Side-chain swaps in a minibinder against a mycobacterial anti-sigma factor antagonist

The binder covers a surface of helices and adjoining loops on an anti-sigma factor antagonist from Mycobacteriaceae, where hydrophobic side chains lie among polar ones.

Target sequence: MDGQLCTENWVGRVAVVAASGDLDMLTAPQLRDAVQAALAKDPTGLIVDLTSVEFLGSAGMQVLMETHNQTDGAQTRFAVVADGPATSRPLKITGIADLIDLFSSLDDALGNLTA

Starting binder, 67 residues: GGEEEEDDEDDEEAVRFLDKILREAKQHMAAVEGDDSMSSSEKRQAKQLYRLFRRRLREFLAEAANQ

A model of the two together, with the target as the first chain:
């Protein structure tokens, strides 16, 4: 099956949803579905890892903001990993990085969410 | 350091980059609004995202002019 643009992995009770390639209107629903599937398992933390994402469009950013709104005030902490010009730069310049917890590496995000 | 003048060039690049993002966000909003398979909530969120980015551009330009 060729539609595996998102993967779900676990580090303890923290779910890590990794995306790759382009996040646009065609692919953002896959990310939304992966996030919802992970949240349904009641993690203590959720990390969306964008390290392998090559283009972060508005559809992808919308999923991140939806996820933030869903987890804000809930028991699950939410963080995003992004460390390149295709991902962290647009998140920072749009101001989304001021609303979510953004980290440059998965290790940093895991350290923060398990502290 | 006393090399404050180079911050203006970084701001100009940031403005151009954010403007490109805003143009893409407008196209996204239009596509979502025209897609009957999208929920009313998703359509509303796309508009709110576009407005957020537009407000961010205004704020960035105002900060760059003052700094």
């Amino acid at each position: 099956m060729d539609g595996q643009l998102c993967t779900e992995n676990w580090v303890g009770r923290v779910a890590v949803v990794a995306a790759s390639g382009d996040l646009d209107m065609l692919t953002a629903p896959q990310l939304r579905d992966a996030v919802q599937a992970a949240l349904a398992k009641d993690p203590t933390g959720l990390i969306v890892d964008l390290t392998s994402v090559e283009f972060l469009g508005s559809a992808g950013m919308q999923v991140l903001m939806e996820t933030h709104n869903q987890t804000d005030g809930a028991q699950t902490r939410f963080a995003v990993v992004a460390d390149g010009p295709a991902t962290s730069r647009p998140l920072k310049i749009t101001g989304i990085a001021d609303l979510i917890d953004l980290f440059s590496s998965l290790d940093d995000a895991l350290g923060n969410l398990t502290a | 350091g006393g090399e404050e003048e180079e911050d203006d060039e970084d701001d100009e690049e940031a403005v151009r980059f954010l403007d490109k993002i805003l143009r893409e966000a407008k196209q996204h909003m239009a596509a979502v609004e025209g897609d009957d398979s999208m929920s009313s909530s998703e359509k509303r969120q796309a508009k709110q995202l576009y407005r957020l980015f537009r407000r961010r551009l205004r704020e960035f330009l105002a900060e760059a002019a003052n700094q």

Binder helices 2 and 3 face the target, mainly around its G57–Q62 and R89–I96 segments. All structures and binding effects described here are computed predictions, not laboratory measurements. Each variant is built on and compared with the best design so far, called the reference.

Variant 1. K20R replaces a helix 2 lysine that has no stable target contact. Relative to the reference, predicted affinity falls, and the swap is dropped. R20 reaches target F55, but binder F17 loses target R89 and binder I21 loses target T94, suggesting that the new contact comes at its neighbours' expense.

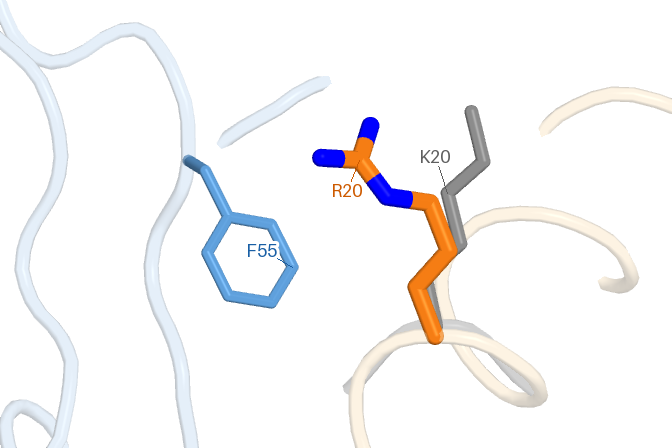
K20R near target F55, with the old binder laid onto the new pose (old side chain gray, new orange, target residues blue). Dashes in these pictures mark polar contacts in a single prediction; a bond that most other predictions lack is treated as absent in the text.

Variant 2. D11L replaces a helix 2 aspartate that makes no lasting contact with the target. The swap is predicted to boost binding and enters the reference. L11 does not engage the target either, so contacts do not explain the gain.

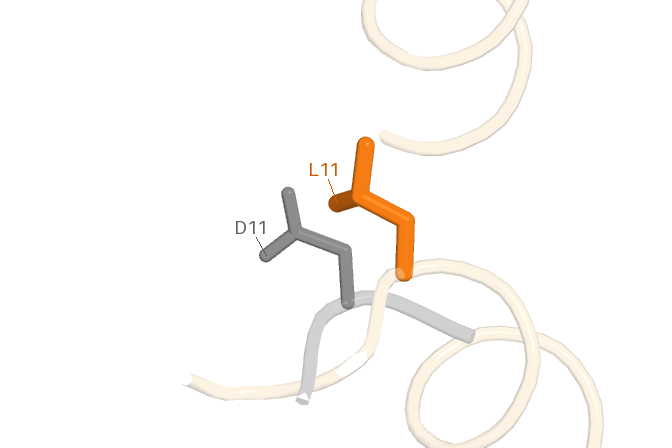
D11L, with no target residue close enough to draw.

Variant 3. K20R, H28Q and L52N are combined. Binder K20 has no regular partner, H28 on helix 2 meets target S58 and A59 and hydrogen-bonds to Q62, and L52 on helix 3 grazes target T94 and I96. With these swaps, modelled binding is greatly diminished, and none is kept. No reliable pose emerges, so the cause is unresolved.

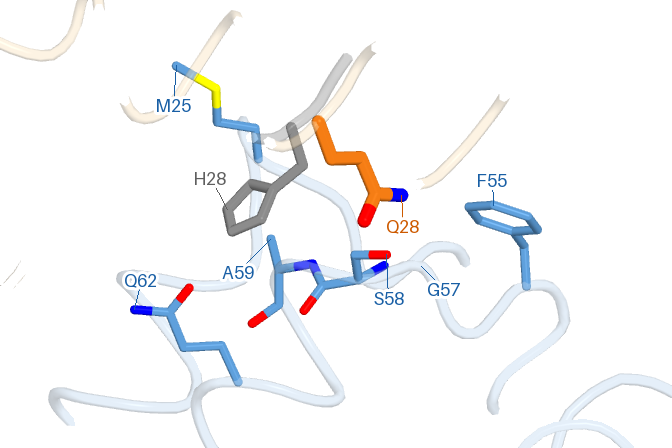
H28Q, laid onto the earlier pose, near target M25, S58, A59 and Q62.

Variant 4. E13T on helix 2 joins F53I and R56K on helix 3. E13 skims target R89, F53 rests on target M61, T94 and I96, and R56 contacts target T94 and hydrogen-bonds to the I93 backbone. The predicted consequence for complex formation is a gain, and all three enter the reference. The pose shifts: T13 meets target P85, I53 sits against target S58, M61 and T94, and K56 keeps T94. Binder F17 leaves target R89, P90 and I93 for A86, while binder A14 gains target R89 and binder K20 gains target F55. The smaller residue at 53 may let the helices reseat, but no swap can be credited alone.

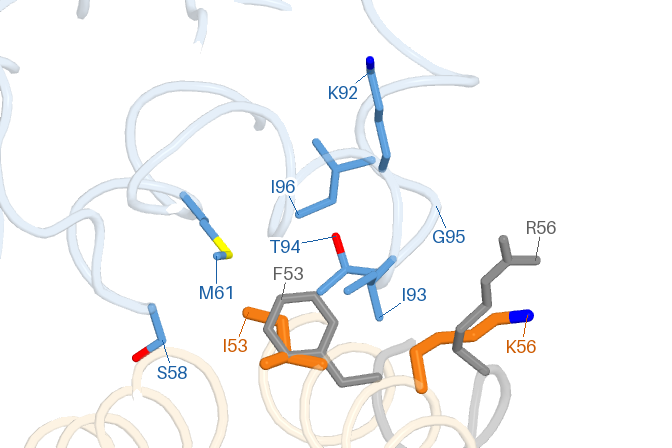
F53I and R56K with target S58, M61, I93, T94 and I96.

Variant 5. E24S shortens a helix 2 glutamate that contacts target D24, F55, G57 and S58, hydrogen-bonding to S58 and the backbone of S58 and A59. The swap pushes predicted binding sharply downward and is discarded. S24 retains only target F55, probably because serine is too short to reach the hydrogen-bond partners.

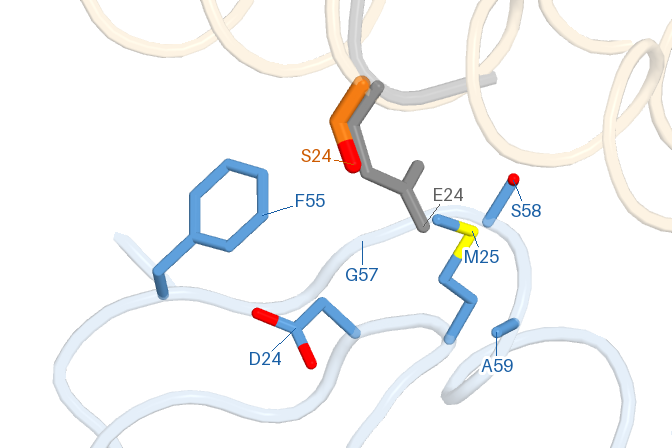
E24S with target D24, F55, G57, S58 and A59.

Variant 6. L52A, I53M and F60Y alter helix 3, where L52 brushes target T94, I53 contacts target S58, M61 and T94, and F60 lies against target I93. In the model this looks like a step backward, and the reference stands. A52 has no stable contact, M53 loses target M61, and Y60 keeps target I93. Thinner hydrophobic packing is a plausible cause.

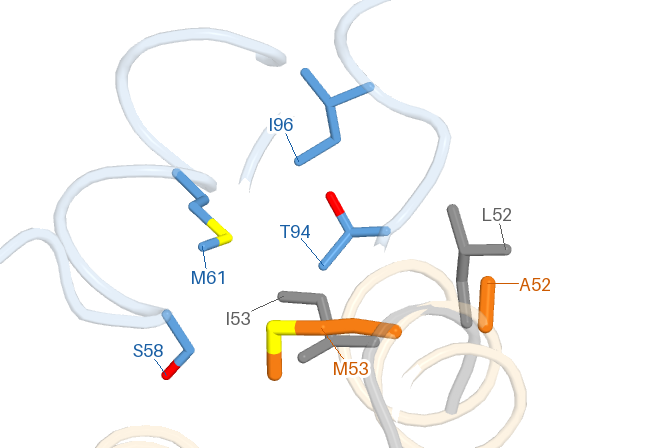
I53M and L52A with target S58, M61, T94 and I96.

Variant 7. K20L replaces a lysine that now rests on target F55. Compared with the reference, predicted affinity is about the same, and lysine stays. L20 also contacts F55, suggesting that this contact does not need a positive charge.

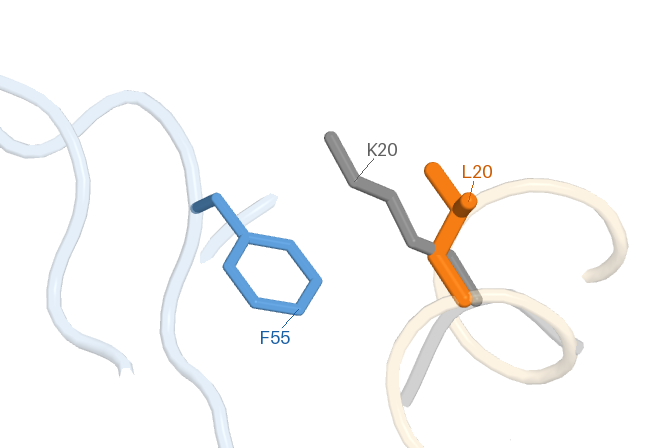
K20L beside target F55.

Variant 8. E4W, F17L and H28I come together. E4 on helix 1 has no lasting contact, F17 covers target P85 and A86, and H28 contacts target M25, A59 and Q62 while hydrogen-bonding to S58. The set is computed to compromise binding severely and is dropped. W4 grazes target R89, L17 keeps only target A86, and I28 keeps target M25 and A59. Binder Y50 picks up target S58 and Q62, but this may not offset losing the histidine's hydrogen bond and the phenylalanine's broader packing.

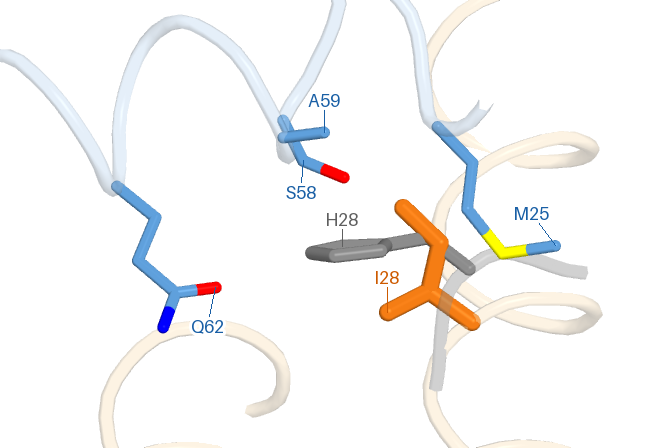
H28I with target M25, S58, A59 and Q62.

Variant 9. L57F enlarges a helix 3 leucine lying against target I93 and T94. With this swap, modelled binding appears diminished, so leucine stays. F57 holds no stable contact, and binder I53 loses target M61 and T94. The ring is probably too bulky here and disturbs nearby packing.

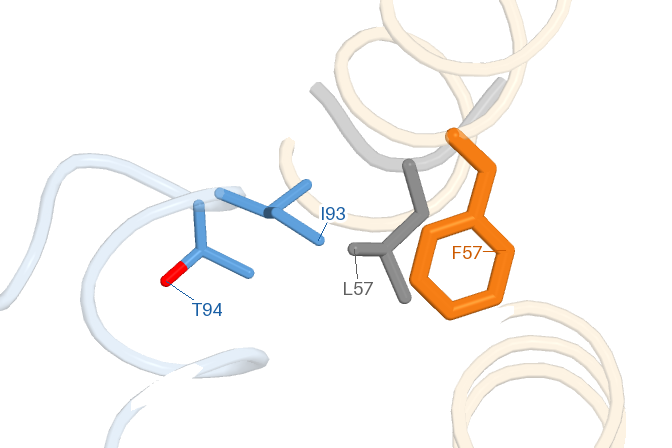
L57F beside target I93 and T94.

Variant 10. K20P, K56F and F60Y change residues that touch target F55, T94 and I93, respectively. The expected result for the complex is a large loss, and the reference is unchanged. P20 only skims target F55, F56 moves to target I93, and Y60 disengages. Binder A14, F17 and L18 also lose contacts, consistent with proline distorting helix 2, although its effect is not isolated.

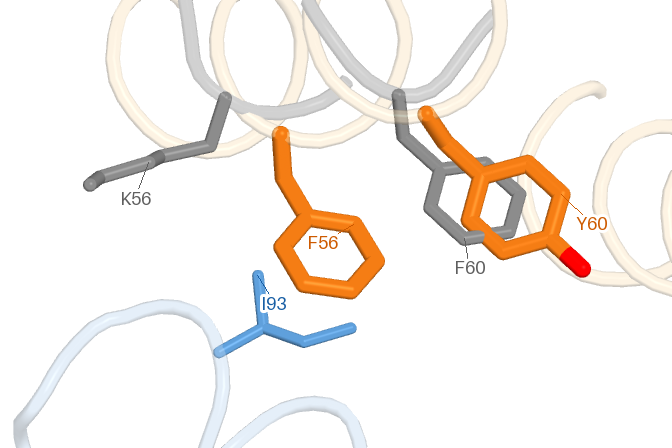
K56F and F60Y near target I93, with the old binder laid onto the new pose.

Variant 11. D8R, H28Q and R51A are combined. D8 on helix 1 and R51 on helix 3 lack stable contacts, whereas H28 engages target M25, S58, A59 and Q62. The swaps move predicted binding downward and are not kept. R8 and A51 remain unengaged, and Q28 keeps target M25 and A59 but loses Q62 and the hydrogen bond to S58. Position 28 is the likeliest cause, though the charge changes could contribute.

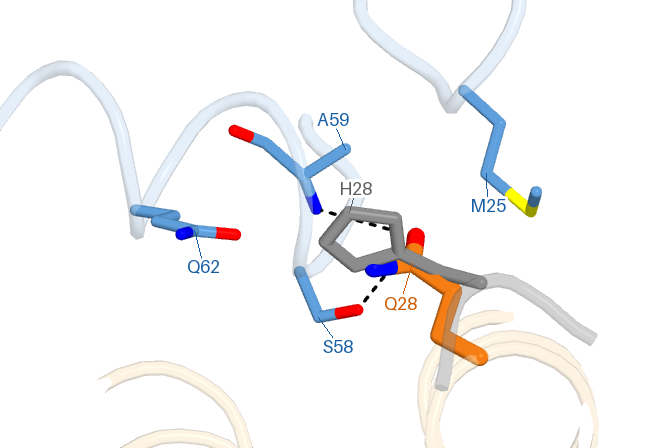
H28Q with target M25, S58, A59 and Q62.

Variant 12. E6K accompanies E24M and H28Q. E6 on helix 1 has no regular target partner, while E24 and H28 both hydrogen-bond to target S58. The prediction looks like a major setback, and all three are dropped. The pose is too uncertain to assign contacts, but methionine is unlikely to replace the glutamate's hydrogen bonds.

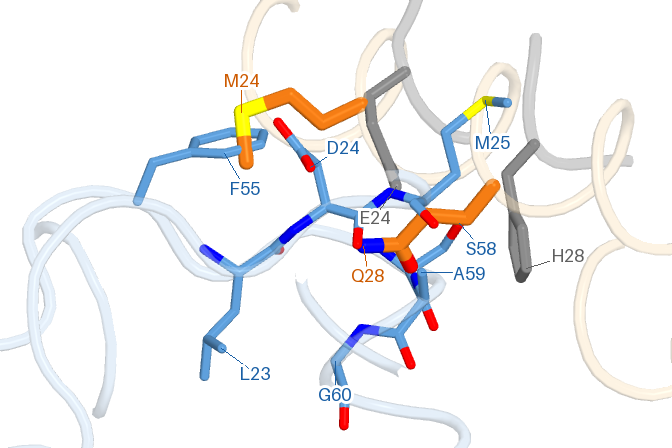
E24M and H28Q, laid onto the earlier pose, near target D24, M25, F55, S58 and A59.

Variant 13. D7E, K20E and E24Q are made together. D7 on helix 1 has no stable contact, K20 touches target F55, and E24 hydrogen-bonds to target S58 and A59. Against the reference, the variant loses predicted affinity and is set aside. E7 stays unengaged, and E20 and Q24 contact only target F55. Glutamine matches glutamate in length yet loses the hydrogen bonds, which suggests that the carboxylate matters, though the other swaps may share in the loss.

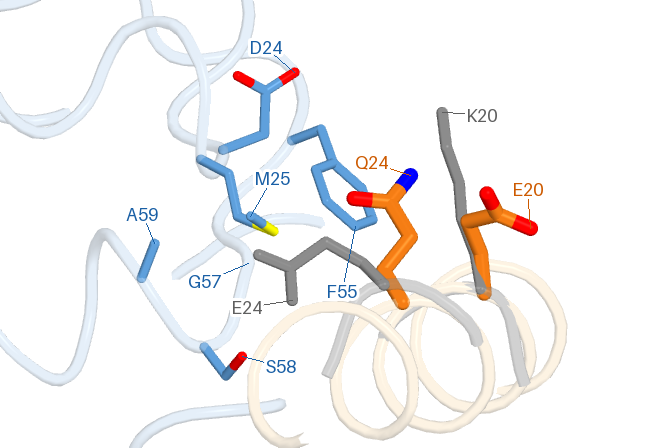
E24Q and K20E with target F55, G57, S58 and A59.

Variant 14. T13L replaces the threonine resting on target P85. The swap is computed to be roughly neutral, and threonine stays. L13 keeps the same contact, so the extra hydrophobic bulk apparently adds little.

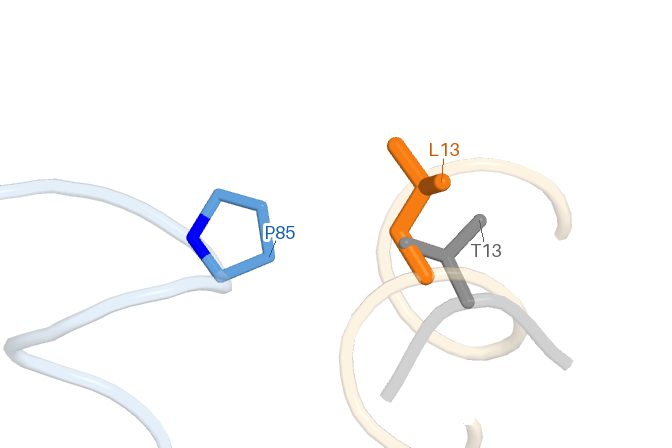
T13L beside target P85.

Variant 15. T13N, L18K and A31G alter helix 2, where T13 meets target P85, L18 contacts target P90 and I93, and A31 brushes target M25. In their presence, modelled binding is much weaker, and none is retained. N13 and K18 lose their contacts, while G31 still grazes target M25. Placing a charge against a hydrophobic patch is a likely cause, and glycine may also loosen the helix.

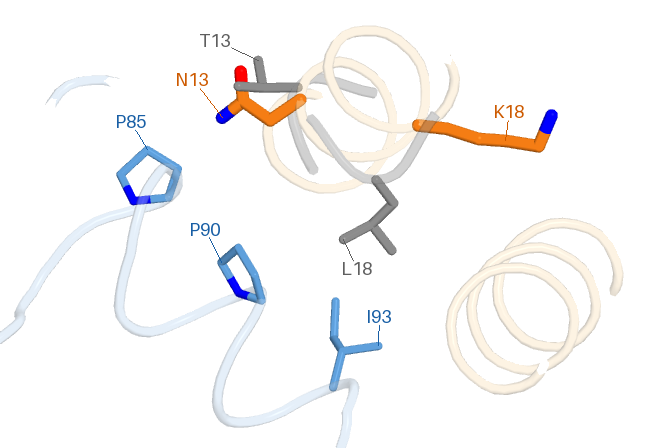
L18K and T13N with target P85, P90 and I93.

Variant 16. I21A trims a helix 2 isoleucine that spans target F55 and P90. The swap drives predicted binding steeply down and is rejected. A21 only skims target S58, the pose shifts, and binder A14, F17 and K20 lose contacts. The isoleucine's bulk probably helps seat the helix.

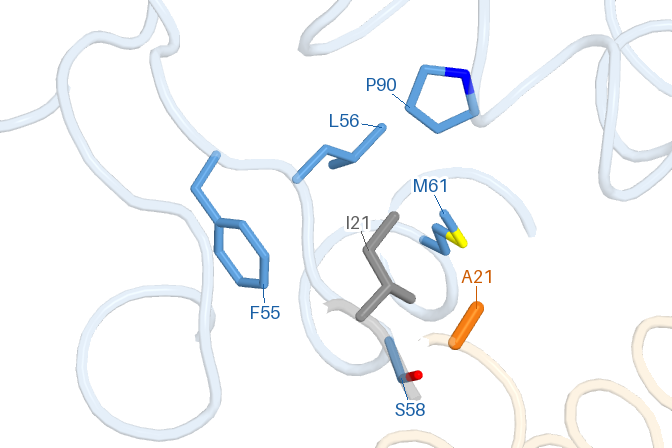
I21A with target F55, S58, M61 and P90.

The best design overall is variant 4, which carries D11L, E13T, F53I and R56K. It is predicted to bind far better than the starting binder, with a confidently modelled interface.

Final sequence: GGEEEEDDEDLETAVRFLDKILREAKQHMAAVEGDDSMSSSEKRQAKQLYRLIRRKLREFLAEAANQ

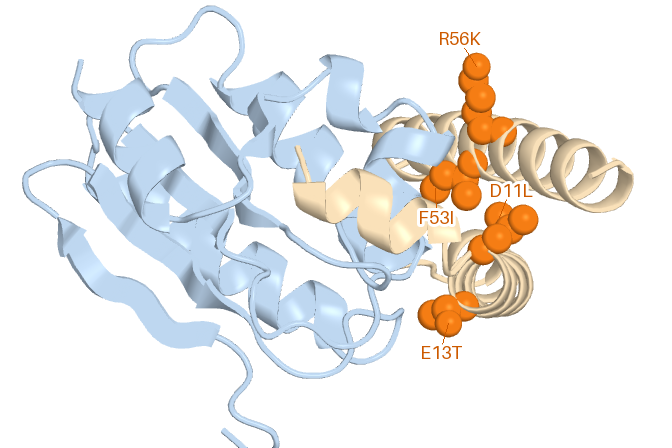
The final complex, with the target pale blue, the binder pale orange and side chains that differ from the start as orange spheres.

The predictions favor a polar anchor beside well-fitted hydrophobic packing. The anchor is binder E24, whose carboxylate hydrogen-bonds to the start of a target helix at S58 and A59. Binder H28 supports it, although histidine is only ever replaced alongside other swaps. For packing, single swaps support a bulky aliphatic I21 against target F55 and P90, and leucine over phenylalanine at binder 57 against target I93 and T94. Combined swaps point less directly to binder F17 on target P85 and A86, binder L18 on target P90 and I93, and binder I53 on target M61 and T94. Leucine is favored over aspartate at binder 11 for unexplained reasons, and binder positions 13 and 20 accept leucine without gain. The predictions disfavor removing the carboxylate at binder 24, shrinking 21 or enlarging 57, and probably also placing a charge at 18 or a proline within helix 2.